# A nanobody against an actinomycete FMN-dependent dehydrogenase

The target was an FMN-dependent dehydrogenase from Actinomycetes, and the sequence used may represent a single domain of it.

Target sequence: MPSYRTVLTVAALRPGRSPGDVEDAARAAVEATTTLEAFQVGIVAGEPHVTVRFTGVDDAEAREVHERVTVAVDAVAETPRRLLGKVVAGRTVPLATGPGAWRE

The site was largely nonpolar. It included a target loop running from V10 to L13, the helix residue P19, the strand residues I43 and P48 with G46 between them, and a loop bearing P80.

Starting nanobody: QLQLVESGGGLVQAGGSMRLSCAASGSISNYYMGWHRQAPGKQRELVAAIFLDLTYYDDSVKGRFTISRDNTKNTVYLQMNSLKVEDTAVYYCARLRGDSGSNLYYWGQGTQVTVSS

Backbone model:
């Protein structure tokens, strides 16, 4: 089964929110329809990232999960940049996610 | 608009220490803050960053530089120890923007750090 990653740049937590709220939001959004494989928080290439790895049957499902994760995490943190990628041979291959997603 | 003002730069001998400060005109407590530097003829590079209790350091400064902040003063610090000539650059304070505008960061004006051998 293919694996996908939602990668969100996190500029700030919203008032009263914690890092645990971000993980909880991402997990709930993924697990509504598919499997969470990994959740990671860190500085990647000089940017603070939240990386959410999940399974999907195809790219169309992955786009739906990505949007749901993005909406859920945005309720608890400011996420000025976001990316959906497909895991191919251990590498992340970017996927288009609606109008303008690549340009953020 | 958020304003960031760096201070504390100057001339220091190799092996010496220096502390940079970045005073923000607004709250920084929930935001990602970073120190970047730009040497002449080179691209600006991230040196250190802090987000809540998480810190990041470029490999070239690990063990020598420490980022910290005082949320009550809206100030971010960069303690630089065991300075090398290669650390010579203009140092910029940055805060990530929460919106998805064209610029990802708010930047300060920069402070010059010159390390002499």
């Amino acid at each position: 089964m293919p694996s996908y990653r939602t990668v969100l740049t996190v500029a700030a937590l919203r008032p009263g929110r914690s890092p645990g709220d971000v993980e909880d939001a991402a997990r709930a959004a993924v697990e509504a329809t598919t499997t969470l494989e990994a959740f990671q928080v860190g500085i990647v290439a000089g940017e603070p990232h939240v990386t959410v790895r999940f399974t999907g049957v195809d790219d169309a499902e992955a786009r739906e999960v990505h949007e749901r994760v993005t909406v859920a995490v945005d309720a608890v943190a400011e996420t000025p940049r976001r990316l959906l990628g497909k895991v191919v041979a251990g590498r992340t291959v970017p996927l288009a996610t609606g109008p303008g997603a690549w340009r953020e | 608009q958020l304003q960031l003002v760096e201070s504390g730069g100057g001339l220091v001998q190799a092996g010496g220490s220096m502390r940079l400060s970045c005073a923000a005109s607004g709250s920084i407590s929930n935001y990602y803050m970073g120190w970047h530097r730009q040497a002449p003829g080179k691209q600006r590079e991230l040196v250190a960053a802090i987000f809540l209790d998480l810190t990041y350091y470029d490999d070239s400064v690990k063990g020598r530089f420490t980022i910290s902040r005082d949320n009550t003063k809206n100030t971010v610090y960069l303690q630089m120890n065991s300075l090398k000539v290669e650390d010579t650059a203009v140092y910029y304070c940055a805060r990530l923007r929460g919106d998805s505008g064209s610029n990802l960061y708010y930047w300060g004006q920069g402070t010059q750090v010159t390390v002499s051998s």

Each chain is numbered sequentially, without an antibody numbering scheme. In the binder's CDR1, N30 and Y32 made backbone hydrogen bonds to target L13 and A11, respectively, while CDR2 and CDR3 supplied hydrophobic side chains. All structures and effects described here came from computational prediction, and none was measured. Each step altered the running best, and its changes were carried forward only if they improved on it.

## CDR1 and CDR2 along the target's V10–L13 loop

Step 1 combined Y31G, F51M and Y56K and was predicted to be very damaging. The original rings had rested on the target, Y31 on A12, F51 on V10 and A12, and Y56 on I43. The variant could not be placed reliably, perhaps because so much aromatic surface disappeared at once.

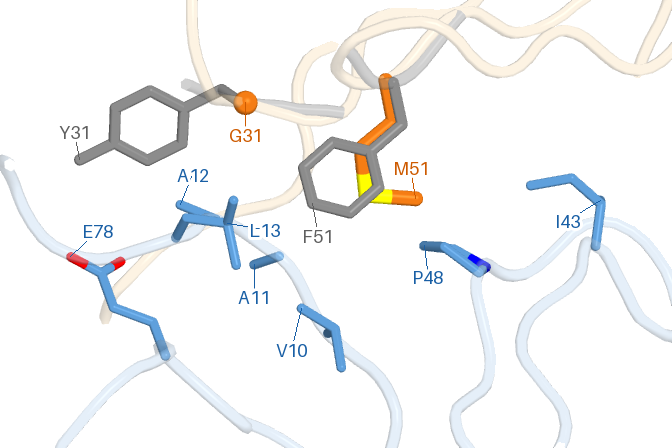
F51M and Y31G are overlaid on the earlier pose near target V10, A12 and L13, with old side chains gray, new ones orange and target residues blue. Each close-up shows one of several predicted models, with close polar atoms joined by dashes; some don't hold up in repeat predictions, and the text doesn't count them.

In step 2, L52I, Y56F and D99T were predicted to be harmless. Isoleucine 52 kept the leucine's contact with target L13 but lost P19, and T99, like the aspartate, only grazed target P80. F56 still lay against target I43, suggesting that this contact did not need the tyrosine hydroxyl. The starting design remained the running best.

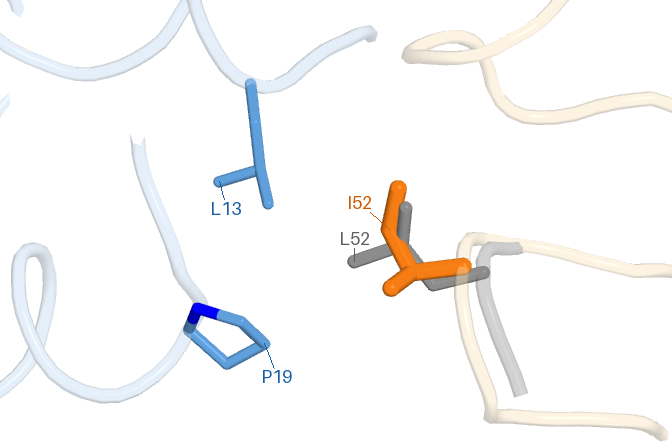
L52I is shown beside target L13 and P19.

Y31F, Y56F and D99E, in step 3, were predicted to diminish binding sharply, and no dependable pose emerged. Since Y56F had just been tolerated, suspicion fell on the hydroxyl removed from Y31, beside target A12, or on the longer acid near target P80.

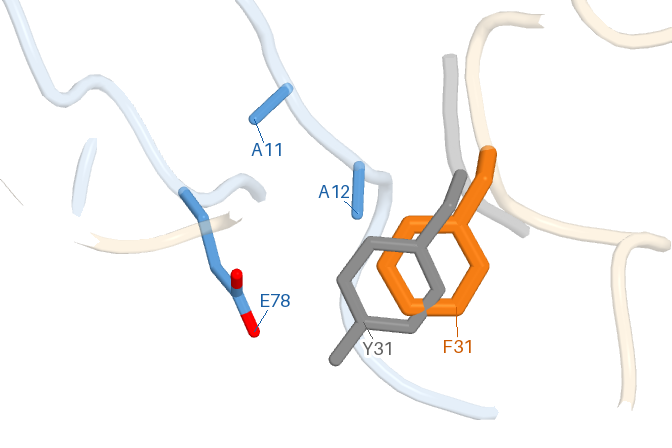
Y31F appears with target A11, A12 and E78.

## CDR3 and the aromatic residues of the other loops

Step 4 introduced L96I, D99I and L104Y, a set predicted to be very harmful. L96 had packed against target A11 and P48, and L104 against target P80, which D99 scarcely reached. Branching closer to the backbone at 96 or a bulky ring at 104 may have spoiled the fit, but the variant's position was too uncertain to tell.

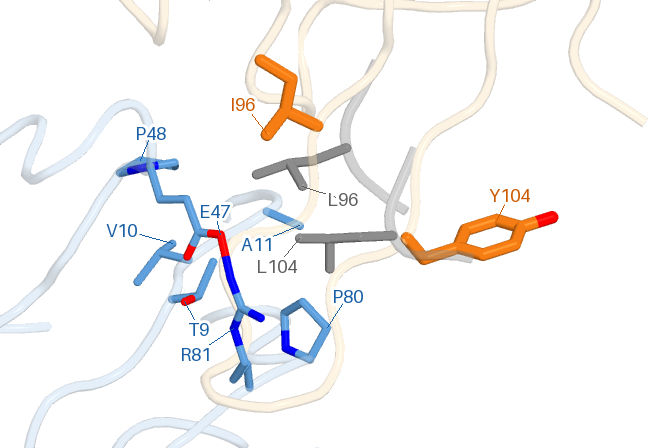
L104Y and L96I are laid onto the earlier pose near target A11, P48 and P80.

For step 5, F51M, Y56R and D99K were predicted to diminish binding greatly. A flexible chain replaced the ring on target V10 and A12, and a charged group replaced the ring on target I43. Arginine was plausibly a poor partner for that hydrocarbon surface, although there was no trustworthy complex to inspect.

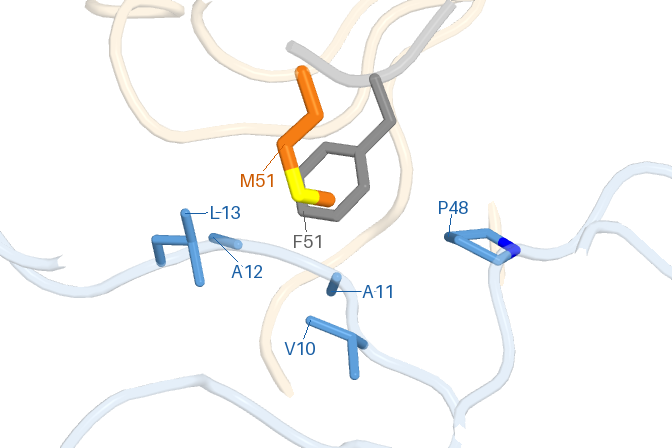
F51M is drawn with target V10, A12 and L13.

Y32L, L96M and Y105D followed in step 6 and were predicted to be harmful. Y32 had covered target I43 and P48 and hydrogen-bonded to the backbone of target G46, a bond no leucine side chain could make. The other changes altered the packing partner of target A11 and P48 and put an acid near target E47. Any of these could have left the pose unresolved.

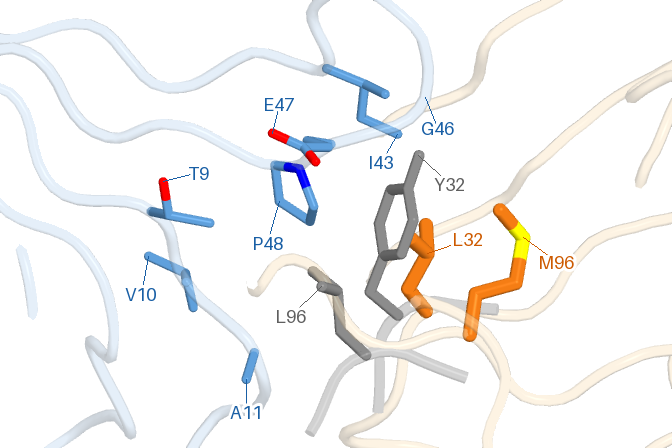
Y32L and L96M are shown among target A11, I43, G46 and P48.

Step 7, with Y31T, Y32V and Y105H, was predicted to be severely damaging. Y105 had only skimmed target G46 and E47, whereas the CDR1 tyrosines had packed against target A12, I43 and P48. Shortening both was the likelier cause, though the variant had no reliable placement.

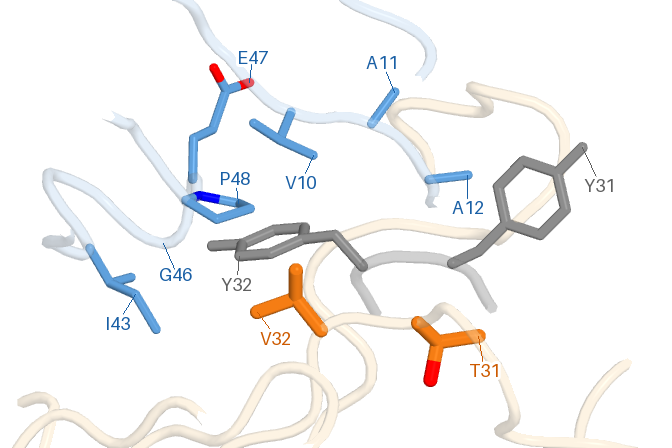
Y32V and Y31T appear near target A12, I43 and P48.

The changes in step 8, G98K, S100W and Y105Q, were predicted to diminish binding. All lay at the rim, with G98 close to target A11, E78 and P80, S100 near P80, and Y105 near G46 and E47. The pose became uncertain, possibly because the rim had little room for lysine or tryptophan.

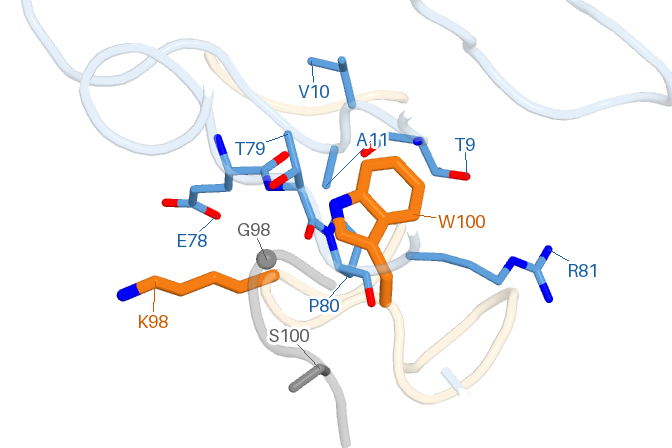
S100W and G98K are superimposed on the earlier pose beside target A11, E78 and P80.

Step 9 brought together Y31F, Y56R and G98P and was predicted to be highly damaging. It repeated earlier changes facing target A12 and I43 and added a proline, which restricts the backbone, near target E78. No credible pose remained, and the effects could not be separated.

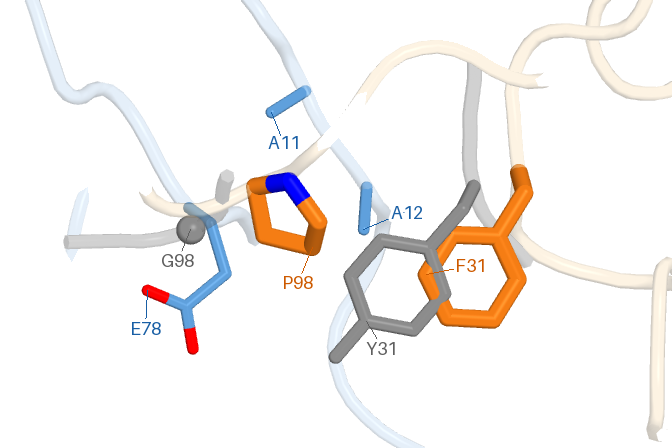
Y31F and G98P are shown with target A11, A12 and E78.

## Binder positions 32, 51 and 56, between target loop and strands

In step 10, Y32T and R97G were predicted to be harmful. Threonine lacked the tyrosine's reach toward target I43, G46 and P48, while glycine may have loosened CDR3 where R97 had brushed target A11 and P80. The variant's orientation could not be established.

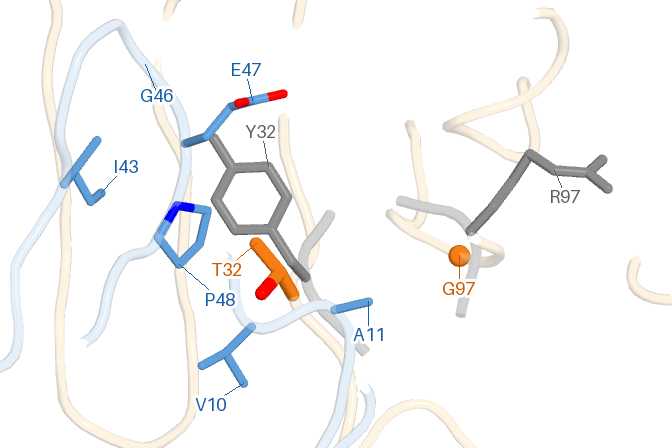
Y32T and R97G are drawn with target A11, I43, G46 and P48.

Y32T, Y56L and D99S, in step 12's predecessor-free pairing with CDR2, are described below; step 11 tested F51E, L52M and L96I, which were predicted to diminish binding steeply. The original side chains had all met nonpolar target residues: V10 and A12 for F51, L13 and P19 for L52, and A11 and P48 for L96. Burying a glutamate there would probably be costly, but no firm pose was available to confirm it.

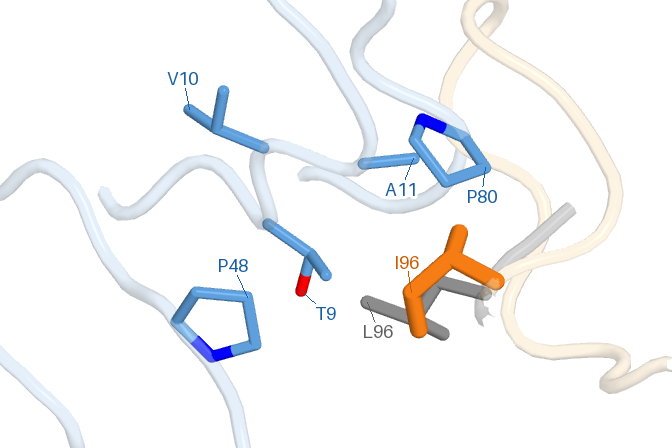
L96I is overlaid on the earlier pose near target A11 and P48.

Step 12 combined Y32T, Y56L and D99S and was predicted to boost binding greatly. T32 gave up the tyrosine's contacts with target I43, G46 and P48, but it kept the backbone bond to A11, packed against that residue and gained a hydrogen bond to the V10 backbone. L56 spread across target G42, I43 and P48, where Y56 had packed only on I43. Binder F51 left target A12 and reached V41, and framework L46 gained target I43 and E47, while S99 stayed marginal.

The smaller side chains may have let CDR2 settle against the target strands. Because Y32T had also appeared in the harmful step 10, its value seemed to depend on the accompanying changes. All three changes entered the running best.

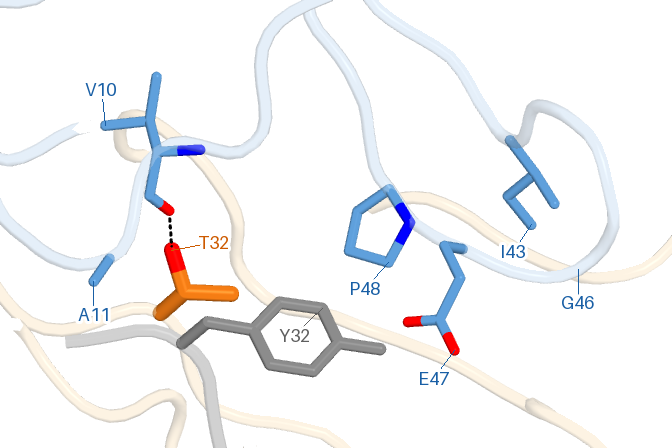
Y32T is shown with target V10, A11, I43 and P48.

T32F, F51M and S99A, in step 13, were predicted to be damaging. F32 kept the backbone bond to target A11 and packed on V10 and P48, but lost the hydrogen bond to V10. M51 touched target V10, A12 and L13, abandoning the phenylalanine's strand contacts with V41, P48, H49 and V50. Binder L52 and D53 both lost target P19, and A99 remained peripheral. The pattern suggested that CDR2 had shifted away from the strands.

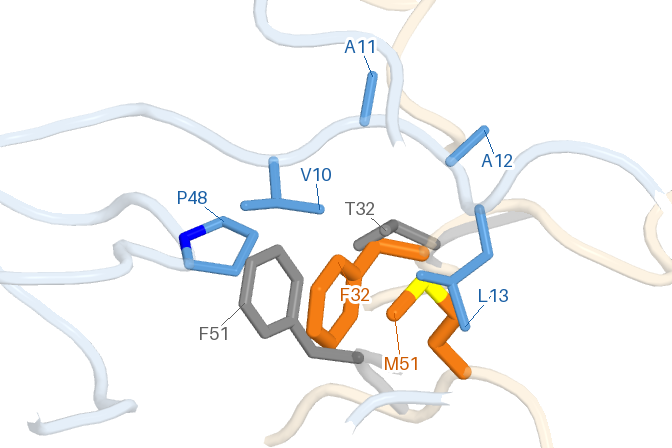
F51M and T32F appear near target V10, A12 and P48, with the old binder laid onto the new pose.

Step 14 paired F51I with G98A and was predicted to be advantageous. I51 retained target V41, P48 and H49 while releasing V10 and V50. The new methyl group of A98 packed on target E78, which glycine had hardly reached. Binder L52 gained target V22, and binder S100 took over from L104 against target P80. Both changes were carried forward, although their separate shares were unknown.

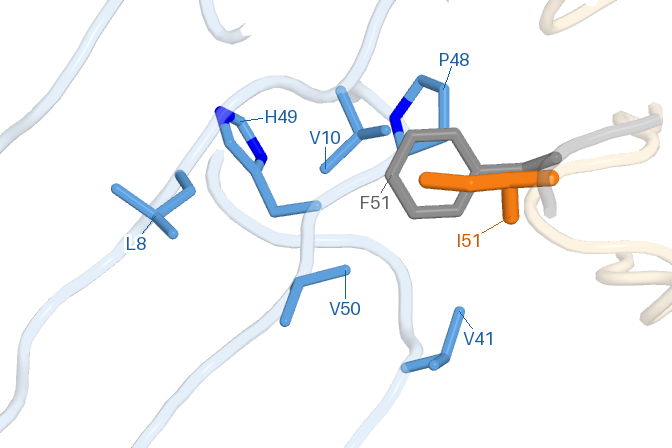
F51I is drawn among target V10, V41, P48 and H49.

In step 15, T32I and L104P were predicted to be very harmful. Isoleucine kept threonine's branching but lacked the hydroxyl that bonded to the target V10 backbone. Proline replaced a leucine that by then rested on target R81, and it may also have bent CDR3. Either change could explain why no convincing complex was found.

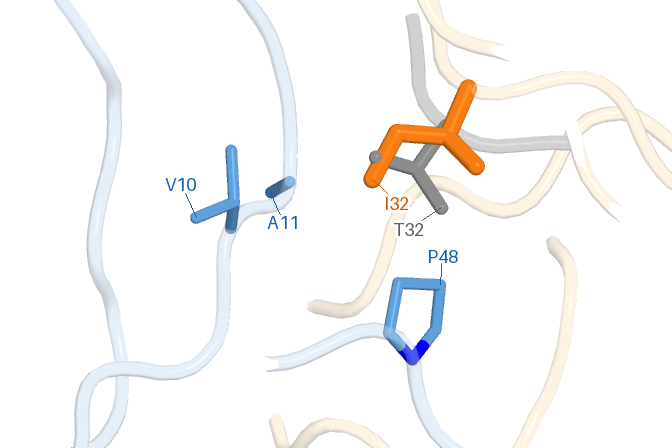
T32I is shown beside target V10, A11 and P48.

## The CDR3 rim and the central contacts

R97G, S100Y and Y105A made up step 16 and were predicted to be tolerated. Y100 lost the serine's contact with target P80, A105 had no lasting partner, and G97 stayed at the fringe. Binder L96 traded target T9 and A11 for P48, and A98 lost target E78, while binder H36 gained a hydrogen bond to target E47. Gains and losses may have balanced, and the running best was unchanged.

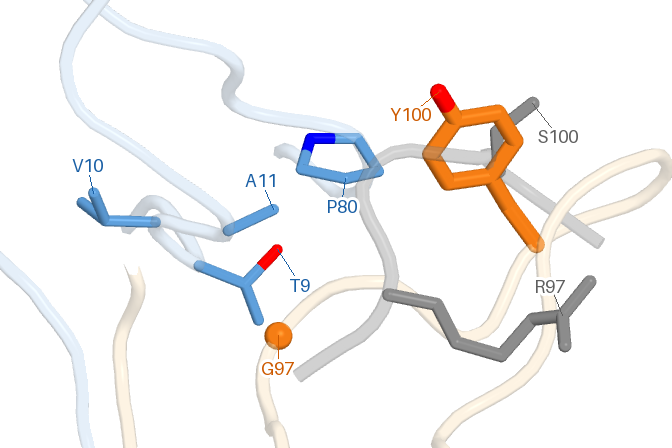
S100Y and R97G appear with target T9, A11 and P80.

Step 17 made the changes T32S and L56I, which were predicted to diminish binding greatly. Yet S32 preserved the hydrogen bonds to target V10 and A11, and I56 met target V41, G42, I43 and P48 just as leucine had. The contacts did not explain the loss.

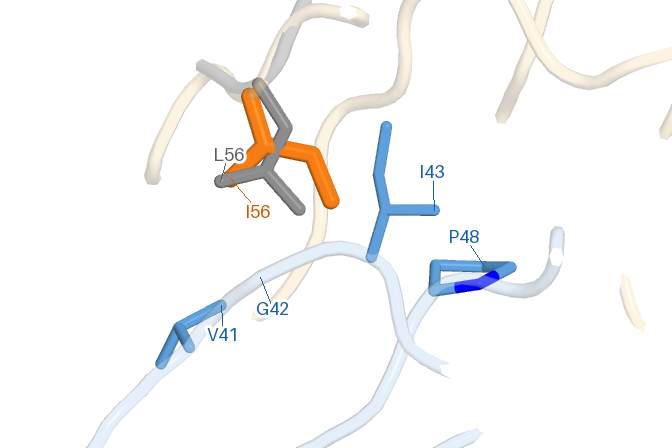
L56I is shown against target V41, G42, I43 and P48.

A98G and S99D, in step 18, restored two starting residues and were predicted to be harmful. G98 no longer packed on target E78, while D99 was as marginal as the serine. Farther away, binder I51 moved from target V41, P48 and H49 to A12 and L13. This suggested that small CDR3 changes could influence how CDR2 sat.

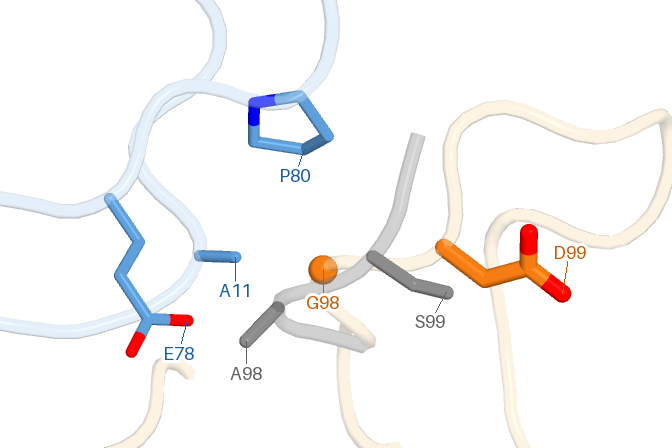
A98G and S99D are drawn near target A11, E78 and P80.

Step 19 introduced Y57A and R97E, a pair predicted to be harmless. Before and after, position 57 only brushed target I43, and position 97 target A11 and P80, which probably explained why losing a ring and reversing a charge mattered little. Binder L56 lost target P48 and S100 lost target P80 without evident cost. Neither change was kept.

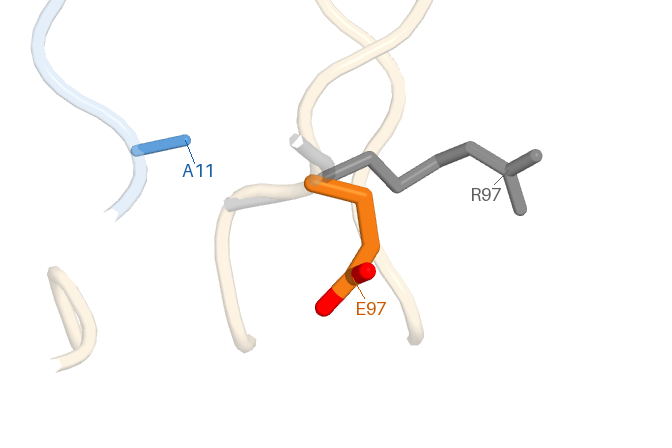
R97E is shown near target A11.

## The assembled interface

The best design overall came from step 14 and carried Y32T, F51I, Y56L, G98A and D99S. Together these changes were predicted to boost binding greatly over the start, and the interface was modelled with confidence.

Final nanobody: QLQLVESGGGLVQAGGSMRLSCAASGSISNYTMGWHRQAPGKQRELVAAIILDLTLYDDSVKGRFTISRDNTKNTVYLQMNSLKVEDTAVYYCARLRASSGSNLYYWGQGTQVTVSS

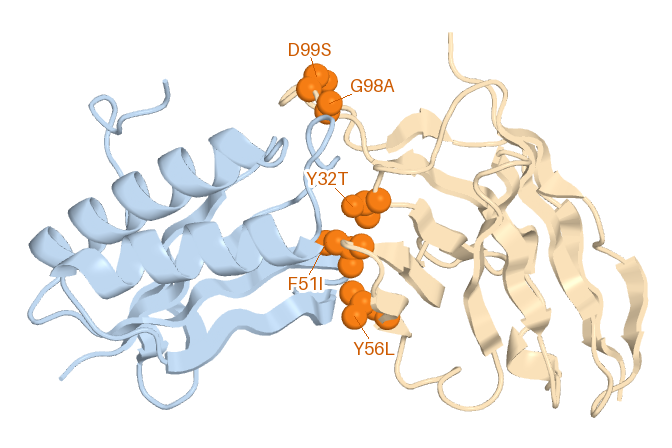
The whole final complex is shown with the target pale blue, the binder pale orange and the side chains that differ from the start as orange spheres.

The predictions favored a binder whose CDR1 hydrogen-bonded to the backbone of target V10, A11 and L13, with threonine at 32 and tyrosine retained at 31 against target A12. In CDR2 they favored aliphatic side chains, with I51 and L56 on the target strands around V41 and P48, and L52 against target L13, P19 and V22. In CDR3, the preferred arrangement had L96 on target T9 and A11, a small alanine and serine at 98 and 99, and L104 on target R81, to which the backbone of G101 and S102 also bonded.

Peripheral binder positions 57 and 97 could accept very different residues. The predictions disfavored combinations that placed charge at 51 or 56, replaced Y31, or put proline at 98 or 104, although none of these changes was tested alone. Even the conservative pair T32S and L56I was strongly disfavored, so similar chemistry was no guarantee of a tolerated change at the center of this site.